The surface this nanobody covers is made of an N-terminal loop rich in proline and valine, a neighbouring pair of strands, and a glycine-containing loop that runs into a helix. It belongs to 4a-hydroxytetrahydrobiopterin dehydratase from an unclassified Nodosilinea, possibly represented here by a single domain.

Target sequence: MVMAVEPVLPPEWFYGDDGLVTVCQFDDFAATVEFVGQLVEPADRLGHHPDLAIAYNRLTIRLTTHDVGGVTDLDVALAKEISALQDGRCQSPAEP

Starting nanobody: QVKLQESGGGLVQPGGSLRLSCASSVPISSFFRMGWYRQAPGKQRELVAGILLNGATYYADSVKGRFTISRDDAKNTVFLQMNSLTTEDTAVYYCNAQRVERREIYEYWGQGTQVTVSS

Computed backbone of the complex, before any changes:
């Protein structure tokens, strides 16, 4: 019997040279900043923090482990936390 | 179809050494990271060491200086050299790997190998 294998992250995350990246879109600047505020607890709990860029209602989230120079299990763990909070607002930034 | 098989576990005295191996059924160059985790009875599974495709390594604080992770791409195998073992290192050790498949990240686990450090 073959066990089903599921992806560890949903497809809103893009793996590339720059790390794990997703782009989220909100109704306005206030909603964007509110979502950034929601990231504080999981980032602090994991001791691992995202790179964030806000352009009005658009948030780019990049996860990488700078000391190692690539994507580690901490990046994937934080991505799982972010995916649980984003509620359909985030998408992969690039086509393959 | 991806299979990870650990070996090298066993019983060892405090201060001793063991070398764990994780053989992969597919080229390990297909994984952007591989690593070792461990779980002692009644405790959460914890990271021990990781290694990236580019060769960079990282370790849990509790094992830095005592454990060394390495890879041999020709043998499709990742190793964990464990030196200066203490009873605190007793656990089931699991090999772990992650790769991208059709734009999604997949994770694979071995079945585990028991390491017991006891006088």
């Amino acid at each position: 019997m073959v066990m089903a294998v599921e992806p560890v992250l949903p497809p809103e995350w893009f793996y590339g040279d720059d790390g794990l990246v997703t782009v989220c879109q909100f109704d306005d600047f206030a909603a964007t900043v509110e979502f950034v505020g929601q990231l504080v607890e999981p980032a602090d709990r994991l001791g691992h923090h995202p790179d964030l860029a806000i352009a009005y209602n658009r948030l780019t989230i990049r996860l990488t482990t700078h000391d190692v120079g690539g994507v580690t299990d901490l990046d994937v763990a934080l991505a799982k936390e972010i995916s649980a909070l984003q509620d359909g607002r985030c998408q992969s930034p690039a086509e393959p | 179809q991806v299979k990870l098989q650990e070996s090298g576990g066993g019983l060892v005295q405090p201060g001793g050494s063991l070398r764990l191996s994780c053989a992969s059924s597919v080229p390990i160059s297909s994984f952007f990271r591989m690593g070792w985790y461990r779980q002692a009875p009644g405790k959460q599974r914890e990271l021990v060491a990781g290694i990236l495709l580019n060769g960079a390594t990282y370790y849990a604080d509790s094992v830095k200086g005592r454990f060394t992770i390495s890879r041999d791409d020709a043998k499709n195998t990742v190793f964990l050299q464990m030196n200066s073992l203490t009873t605190e290192d007793t656990a089931v050790y699991y090999c772990n790997a992650q790769r991208v498949e059709r734009r999604e990240i997949y994770e694979y686990w071995g079945q585990g190998t028991q390491v017991t450090v006891s006088s």

Residues are numbered sequentially along each chain, without an antibody numbering scheme. Every structure and every effect on binding comes from computer prediction, and none is measured.

At the start, the binder's CDR3 lies along the target's Val5 to Pro11 and reaches Tyr15. CDR2 covers the target's Val68 and Gly70, while CDR1, CDR2 and framework side chains gather around its Asp73.

Q: What does Q98V do at the base of the binder's CDR3?

A: It is predicted to be tolerated, ranking about level with the start. Gln98 rests against the target's helical Val76, whereas the shorter valine finds no lasting partner. The glutamine contact seems dispensable, but the starting design stays in place.

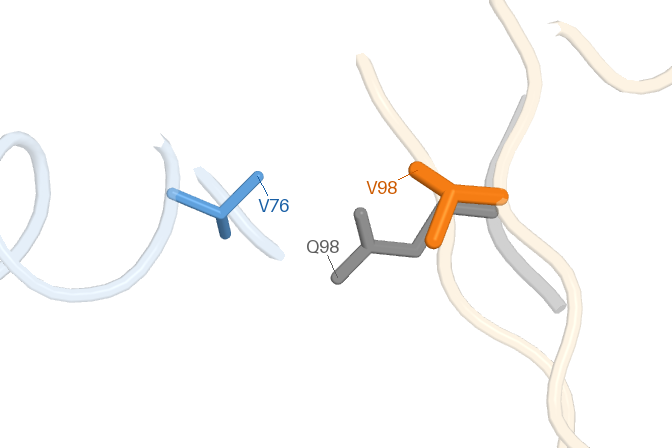
Q98V beside the target's Val76, with the old side chain gray, the new one orange and target residues blue. Only one of the repeated predictions is pictured each time, with dashes for its possible hydrogen bonds; the text follows the consensus of the predictions, so the two can differ.

Q: How does L52F fare in CDR2?

A: It ranks far lower. The binder's Leu52 sits against the target's Val68 and Gly70, and with phenylalanine no reliable binding arrangement emerges. Glycine lets a partner come right up to the backbone, and a rigid ring may not fit so close.

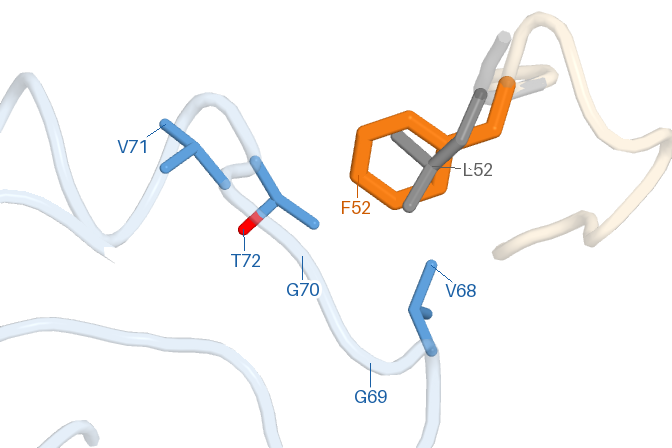
L52F and the target loop from Val68 to Thr72.

Q: What about F32L, in CDR1?

A: This replacement is predicted to be damaging. Leucine still meets the target's Tyr15 and Val71, as Phe32 does, but probably covers them less fully than a flat ring. The binder's Leu52 also slips off the target's Gly70.

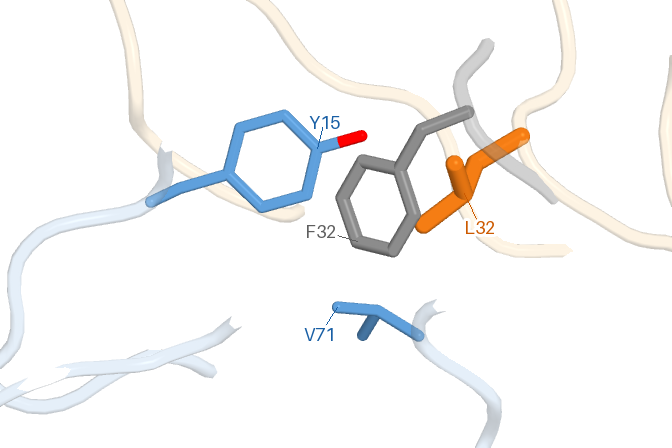
F32L with the target's Tyr15 and Val71.

Q: What happens when E104R and I105V enter CDR3 together?

A: The design ranks higher and becomes the best design so far, so both replacements carry forward. Arg104 keeps glutamate's contacts with the target's Pro7 and Pro11 and adds a hydrogen bond to the Leu9 backbone. Val105 retains the main-chain hydrogen bond with the target's Val8, though it no longer reaches Tyr15 or Leu20. Arginine can donate to a backbone carbonyl where glutamate cannot, but this design cannot apportion the credit.

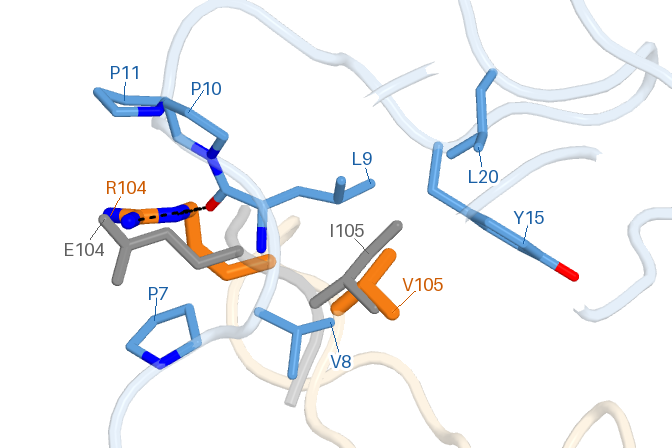
E104R and I105V with the target's Pro7 to Pro11, Tyr15 and Leu20.

Q: Where does L52E leave the design?

A: Far lower in the ranking, with no dependable model of the complex. The target's Val68 and Gly70, which the binder's leucine covers, offer no positive charge, so burying a carboxylate there is probably costly.

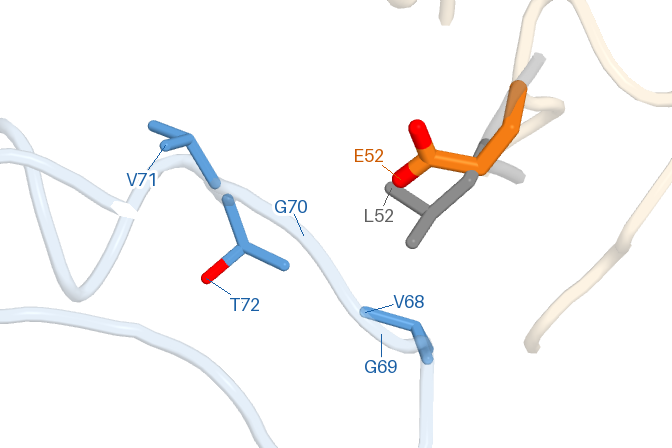
L52E beside the target's Val68 to Thr72.

Q: What is the effect of Y58K, further along CDR2?

A: It is predicted to be severely damaging. The binder's Tyr58 lies on the target's Val68 and Thr72 and hydrogen-bonds to Asp73. Lysine could in principle pair with that aspartate, yet no convincing complex forms in the prediction, suggesting that charge cannot substitute for the ring and hydroxyl.

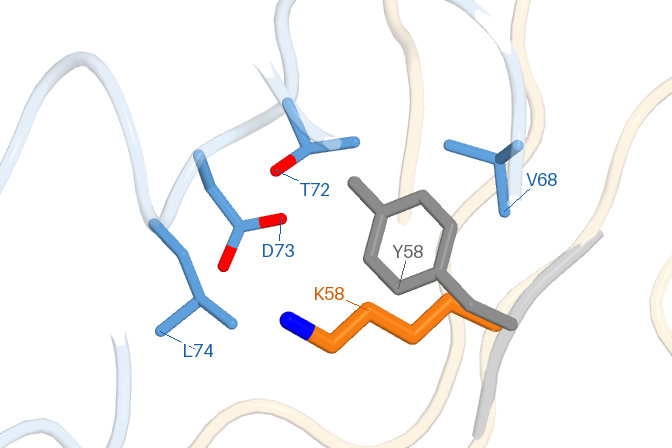
Y58K laid onto the earlier design's pose, with the target's Val68, Thr72, Asp73 and Leu74.

Q: How do L52W in CDR2 and R104K in CDR3 fare as a pair?

A: They rank far lower, and the binder's placement becomes uncertain. Tryptophan may crowd the target's Val68 and Gly70, while lysine may lose arginine's hold on the Leu9 backbone. Either could contribute.

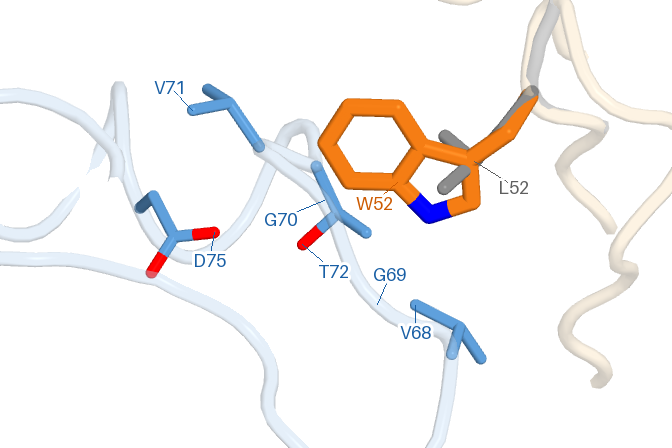
L52W laid onto the earlier design's pose, with the target's Val68 to Thr72 and Asp75.

Q: And R104K by itself?

A: The design ranks lower. Lys104 still touches the target's Pro7 but loses Pro11 and the hydrogen bond to Leu9, and new bonds from the binder's Arg103 to the target's Tyr15 backbone do not compensate. Since the charge is unchanged, arginine's reach and flat guanidinium group appear to matter. This milder loss also implicates tryptophan in the previous design's larger one.

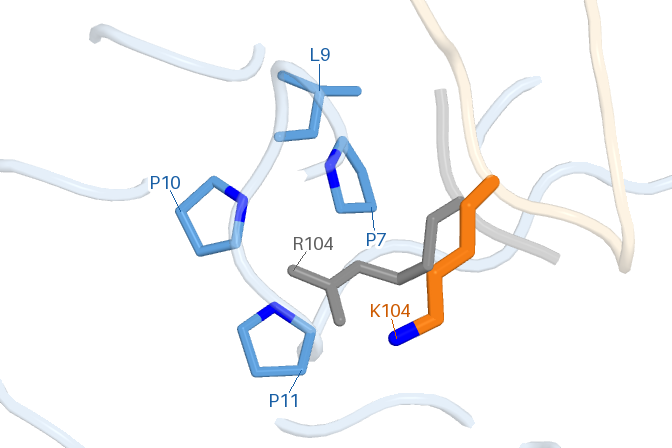
R104K with the target's Pro7, Leu9, Pro10 and Pro11.

Q: What does Y58D bring to CDR2?

A: A far lower ranking and no trustworthy bound position. Aspartate removes the ring that covers the target's Val68 and Thr72, and it would put a negative charge near Asp73, where repulsion is likely.

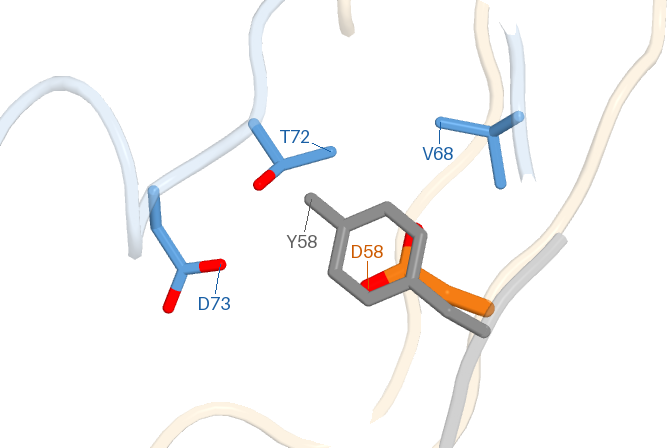
Y58D with the target's Val68, Thr72 and Asp73.

Q: What follows from combining R33N in CDR1 with L52I in CDR2?

A: The combination is predicted to be severely damaging, and the complex cannot be modelled with confidence. Asparagine cannot reproduce Arg33's salt bridge to the target's Asp73, and isoleucine, branching nearer the backbone, may sit poorly against Val68 and Gly70. Their separate costs are unknown.

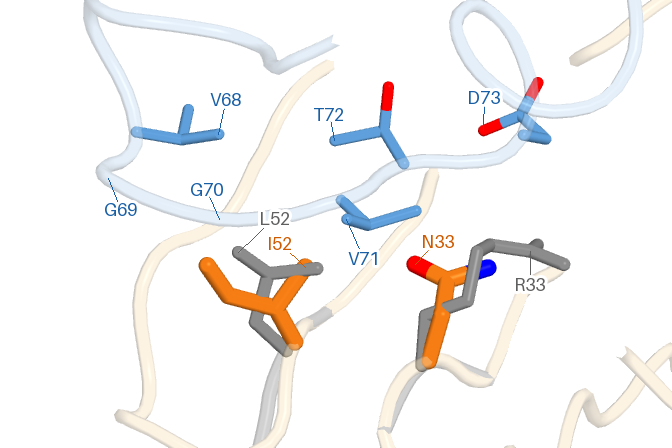
R33N and L52I laid onto the earlier design's pose, with the target's Val68 to Asp73.

Q: How about R33H in CDR1 with R103D in CDR3?

A: This design ranks far lower and has no settled binding arrangement. Histidine, short and mostly neutral, is an unlikely salt-bridge partner for the target's Asp73. The binder's Arg103 touches the target's Ala94, so an aspartate there might be repelled by neighbouring Glu95. The blame cannot be divided.

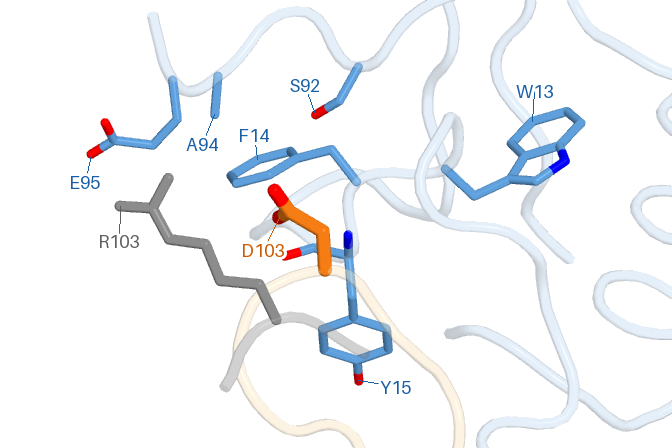
R103D laid onto the earlier design's pose, with the target's Trp13 to Tyr15, Ser92, Ala94 and Glu95.

Q: What do R103N and Y108W do together in CDR3?

A: They are predicted to be damaging. Asn103 trades the target's Ala94 for contact with Phe14 and hydrogen bonds to the Tyr15 backbone, while Trp108 rests on the target's Val5 just as tyrosine does. These contacts do not explain the drop, and either replacement could be responsible.

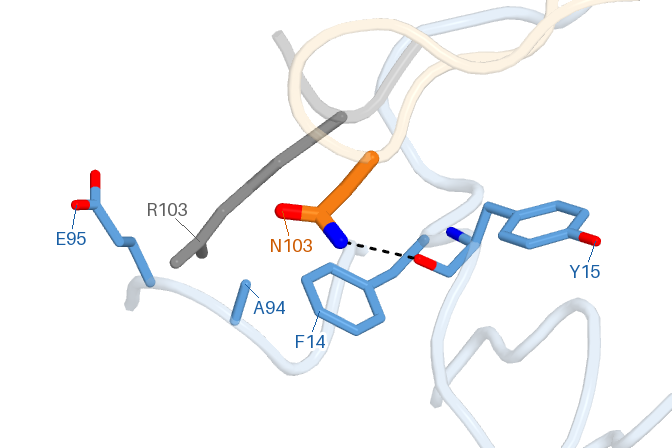
R103N with the target's Phe14, Tyr15, Ala94 and Glu95.

Q: How does L52F behave now that the binder carries Arg104 and Val105?

A: Again it ranks far lower, without a credible complex. The altered CDR3 does not rescue it, consistent with a local problem in fitting a ring against the target's Val68 and Gly70.

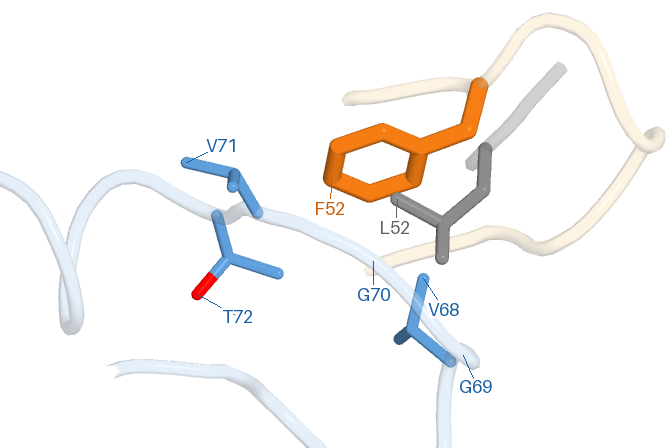
L52F against the target loop spanning Val68 to Thr72.

Q: What does R33V do as a lone replacement in CDR1?

A: It is predicted to be damaging. Arg33 contacts the target's Thr72 and forms a salt bridge with Asp73, whereas valine only grazes that stretch. A new salt bridge between the binder's Glu107 and the target's Lys80 does not recover the loss, suggesting that Asp73 needs its own positive partner.

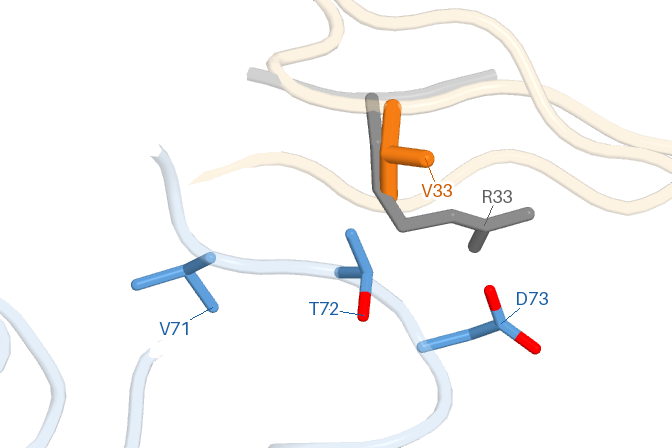
R33V with the target's Val71, Thr72 and Asp73.

Q: What comes of Q98L, back at the base of CDR3?

A: It is predicted to be strongly advantageous, and this becomes the best design so far. Leu98 only brushes the target's Val76, which glutamine contacts, so direct packing does not explain the gain. Elsewhere, the binder's Asn54 gains a hydrogen bond to the target's Val68 backbone, Arg103 pairs main chains with the target's Tyr15, and Val105 reaches that same tyrosine while leaving Leu9. The binder's Arg33 packs less but keeps its salt bridge. Since valine at 98 is merely tolerated, leucine's length or shape may help settle the loops.

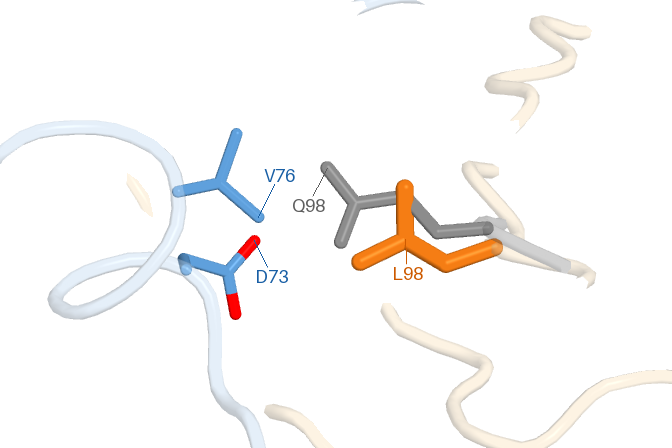
Q98L with the target's Asp73 and Val76.

Q: What happens with N54R and A56G in CDR2?

A: The design ranks lower. Arg54 gives up asparagine's hydrogen bond to the target's Val68 backbone and only skims Gly69, while Gly56 lacks the methyl group that alanine sets against Val68. Both plausibly loosen the hold on this loop, though neither is tested alone.

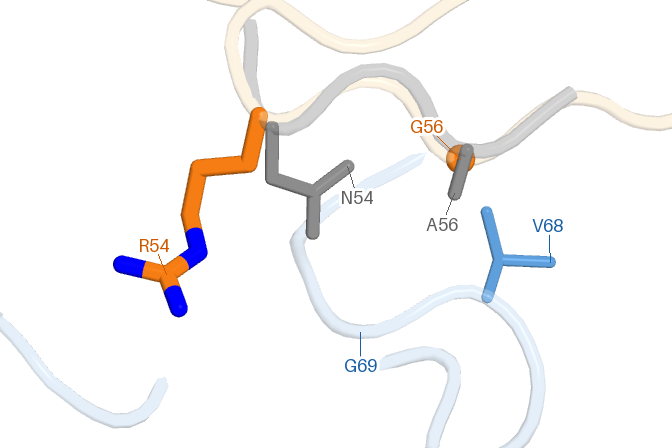
N54R and A56G with the target's Val68 and Gly69.

Q: How does CDR3 respond to R104F with Y106F?

A: The pair is predicted to be severely damaging. Phe104 still meets the target's Pro7 and Pro11 but cannot offer a side-chain hydrogen bond to Leu9, and Phe106 keeps tyrosine's contacts with Val5 to Pro7. The binder's Arg103 also leaves the target's Phe14 and Tyr15. The lost Leu9 bond echoes R104K, but the missing tyrosine hydroxyl may count too.

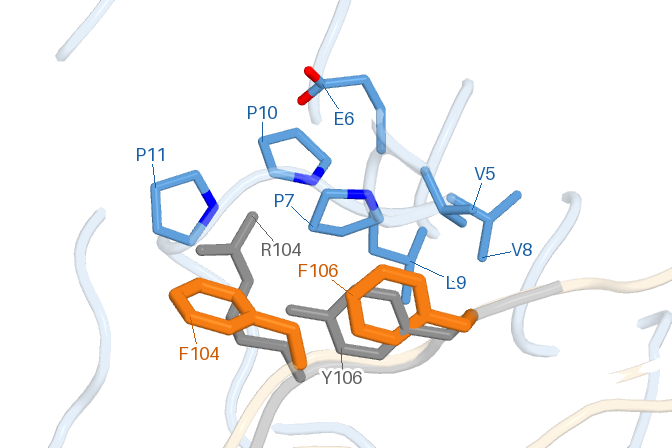
R104F and Y106F along the target's Val5 to Pro11.

Q: What is the result of F32W in CDR1?

A: It ranks far lower. Trp32 stays on the target's Tyr15 but exchanges phenylalanine's packing against Val71 for a hydrogen bond to that residue's backbone. With leucine also ranking lower, the site seems to favor phenylalanine's particular size and shape.

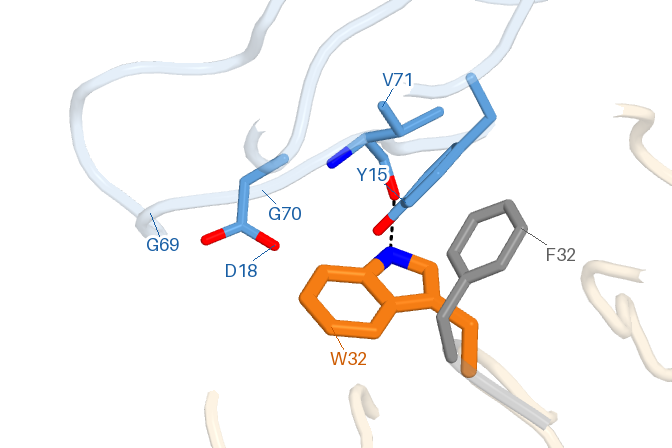
F32W with the target's Tyr15, Asp18 and Gly69 to Val71.

Q: What does Y58N do in CDR2?

A: This replacement is predicted to be damaging. Asn58 scarcely reaches the target's Val68 and loses tyrosine's contacts with Thr72 and Asp73, and the binder's Asn54 lets go of the Val68 backbone. Asparagine is probably too short to do tyrosine's work.

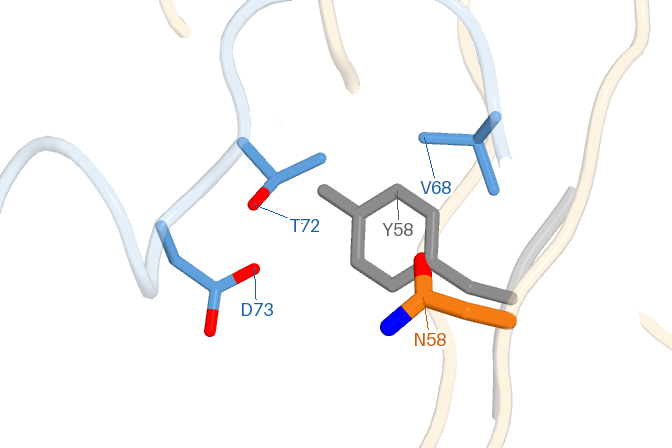
Y58N with the target's Val68, Thr72 and Asp73.

The best design overall carries Q98L, E104R and I105V. It ranks far higher than the start, and its interface is predicted with confidence.

Final nanobody: QVKLQESGGGLVQPGGSLRLSCASSVPISSFFRMGWYRQAPGKQRELVAGILLNGATYYADSVKGRFTISRDDAKNTVFLQMNSLTTEDTAVYYCNALRVERRRVYEYWGQGTQVTVSS

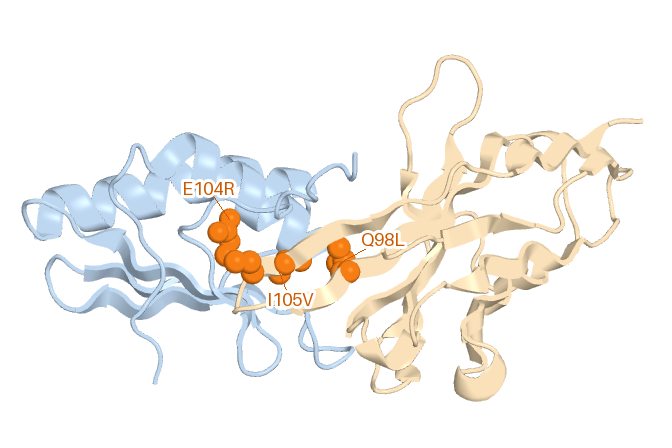
The whole final complex, with the target pale blue, the binder pale orange and the side chains that differ from the start as orange spheres.

So what does this target want? Along its N-terminal loop, the predictions favor backbone hydrogen bonds from CDR3: the binder's Arg104 bonds to the target's Leu9 while lying against the prolines, and Val105 pairs main chains with Val8. Around the target's Asp73, they favor a positive partner, Arg33, and the ring and hydroxyl of Tyr58, with the framework's Tyr37 alongside.

The nonpolar sites appear selective about shape. The predictions favor the binder's Leu52 against the target's Val68 and Gly70, flanked by Asn54 and Ala56, and Phe32 against Tyr15 and Val71. They also favor leucine at binder position 98, apparently for an indirect reason.

In the binder, they argue against rings or acids at 52, charged or short side chains at 58, leucine or tryptophan at 32, and giving up arginine at 33 or 104. An added hydrogen bond is no guarantee of better predicted binding, especially when it costs a close nonpolar fit.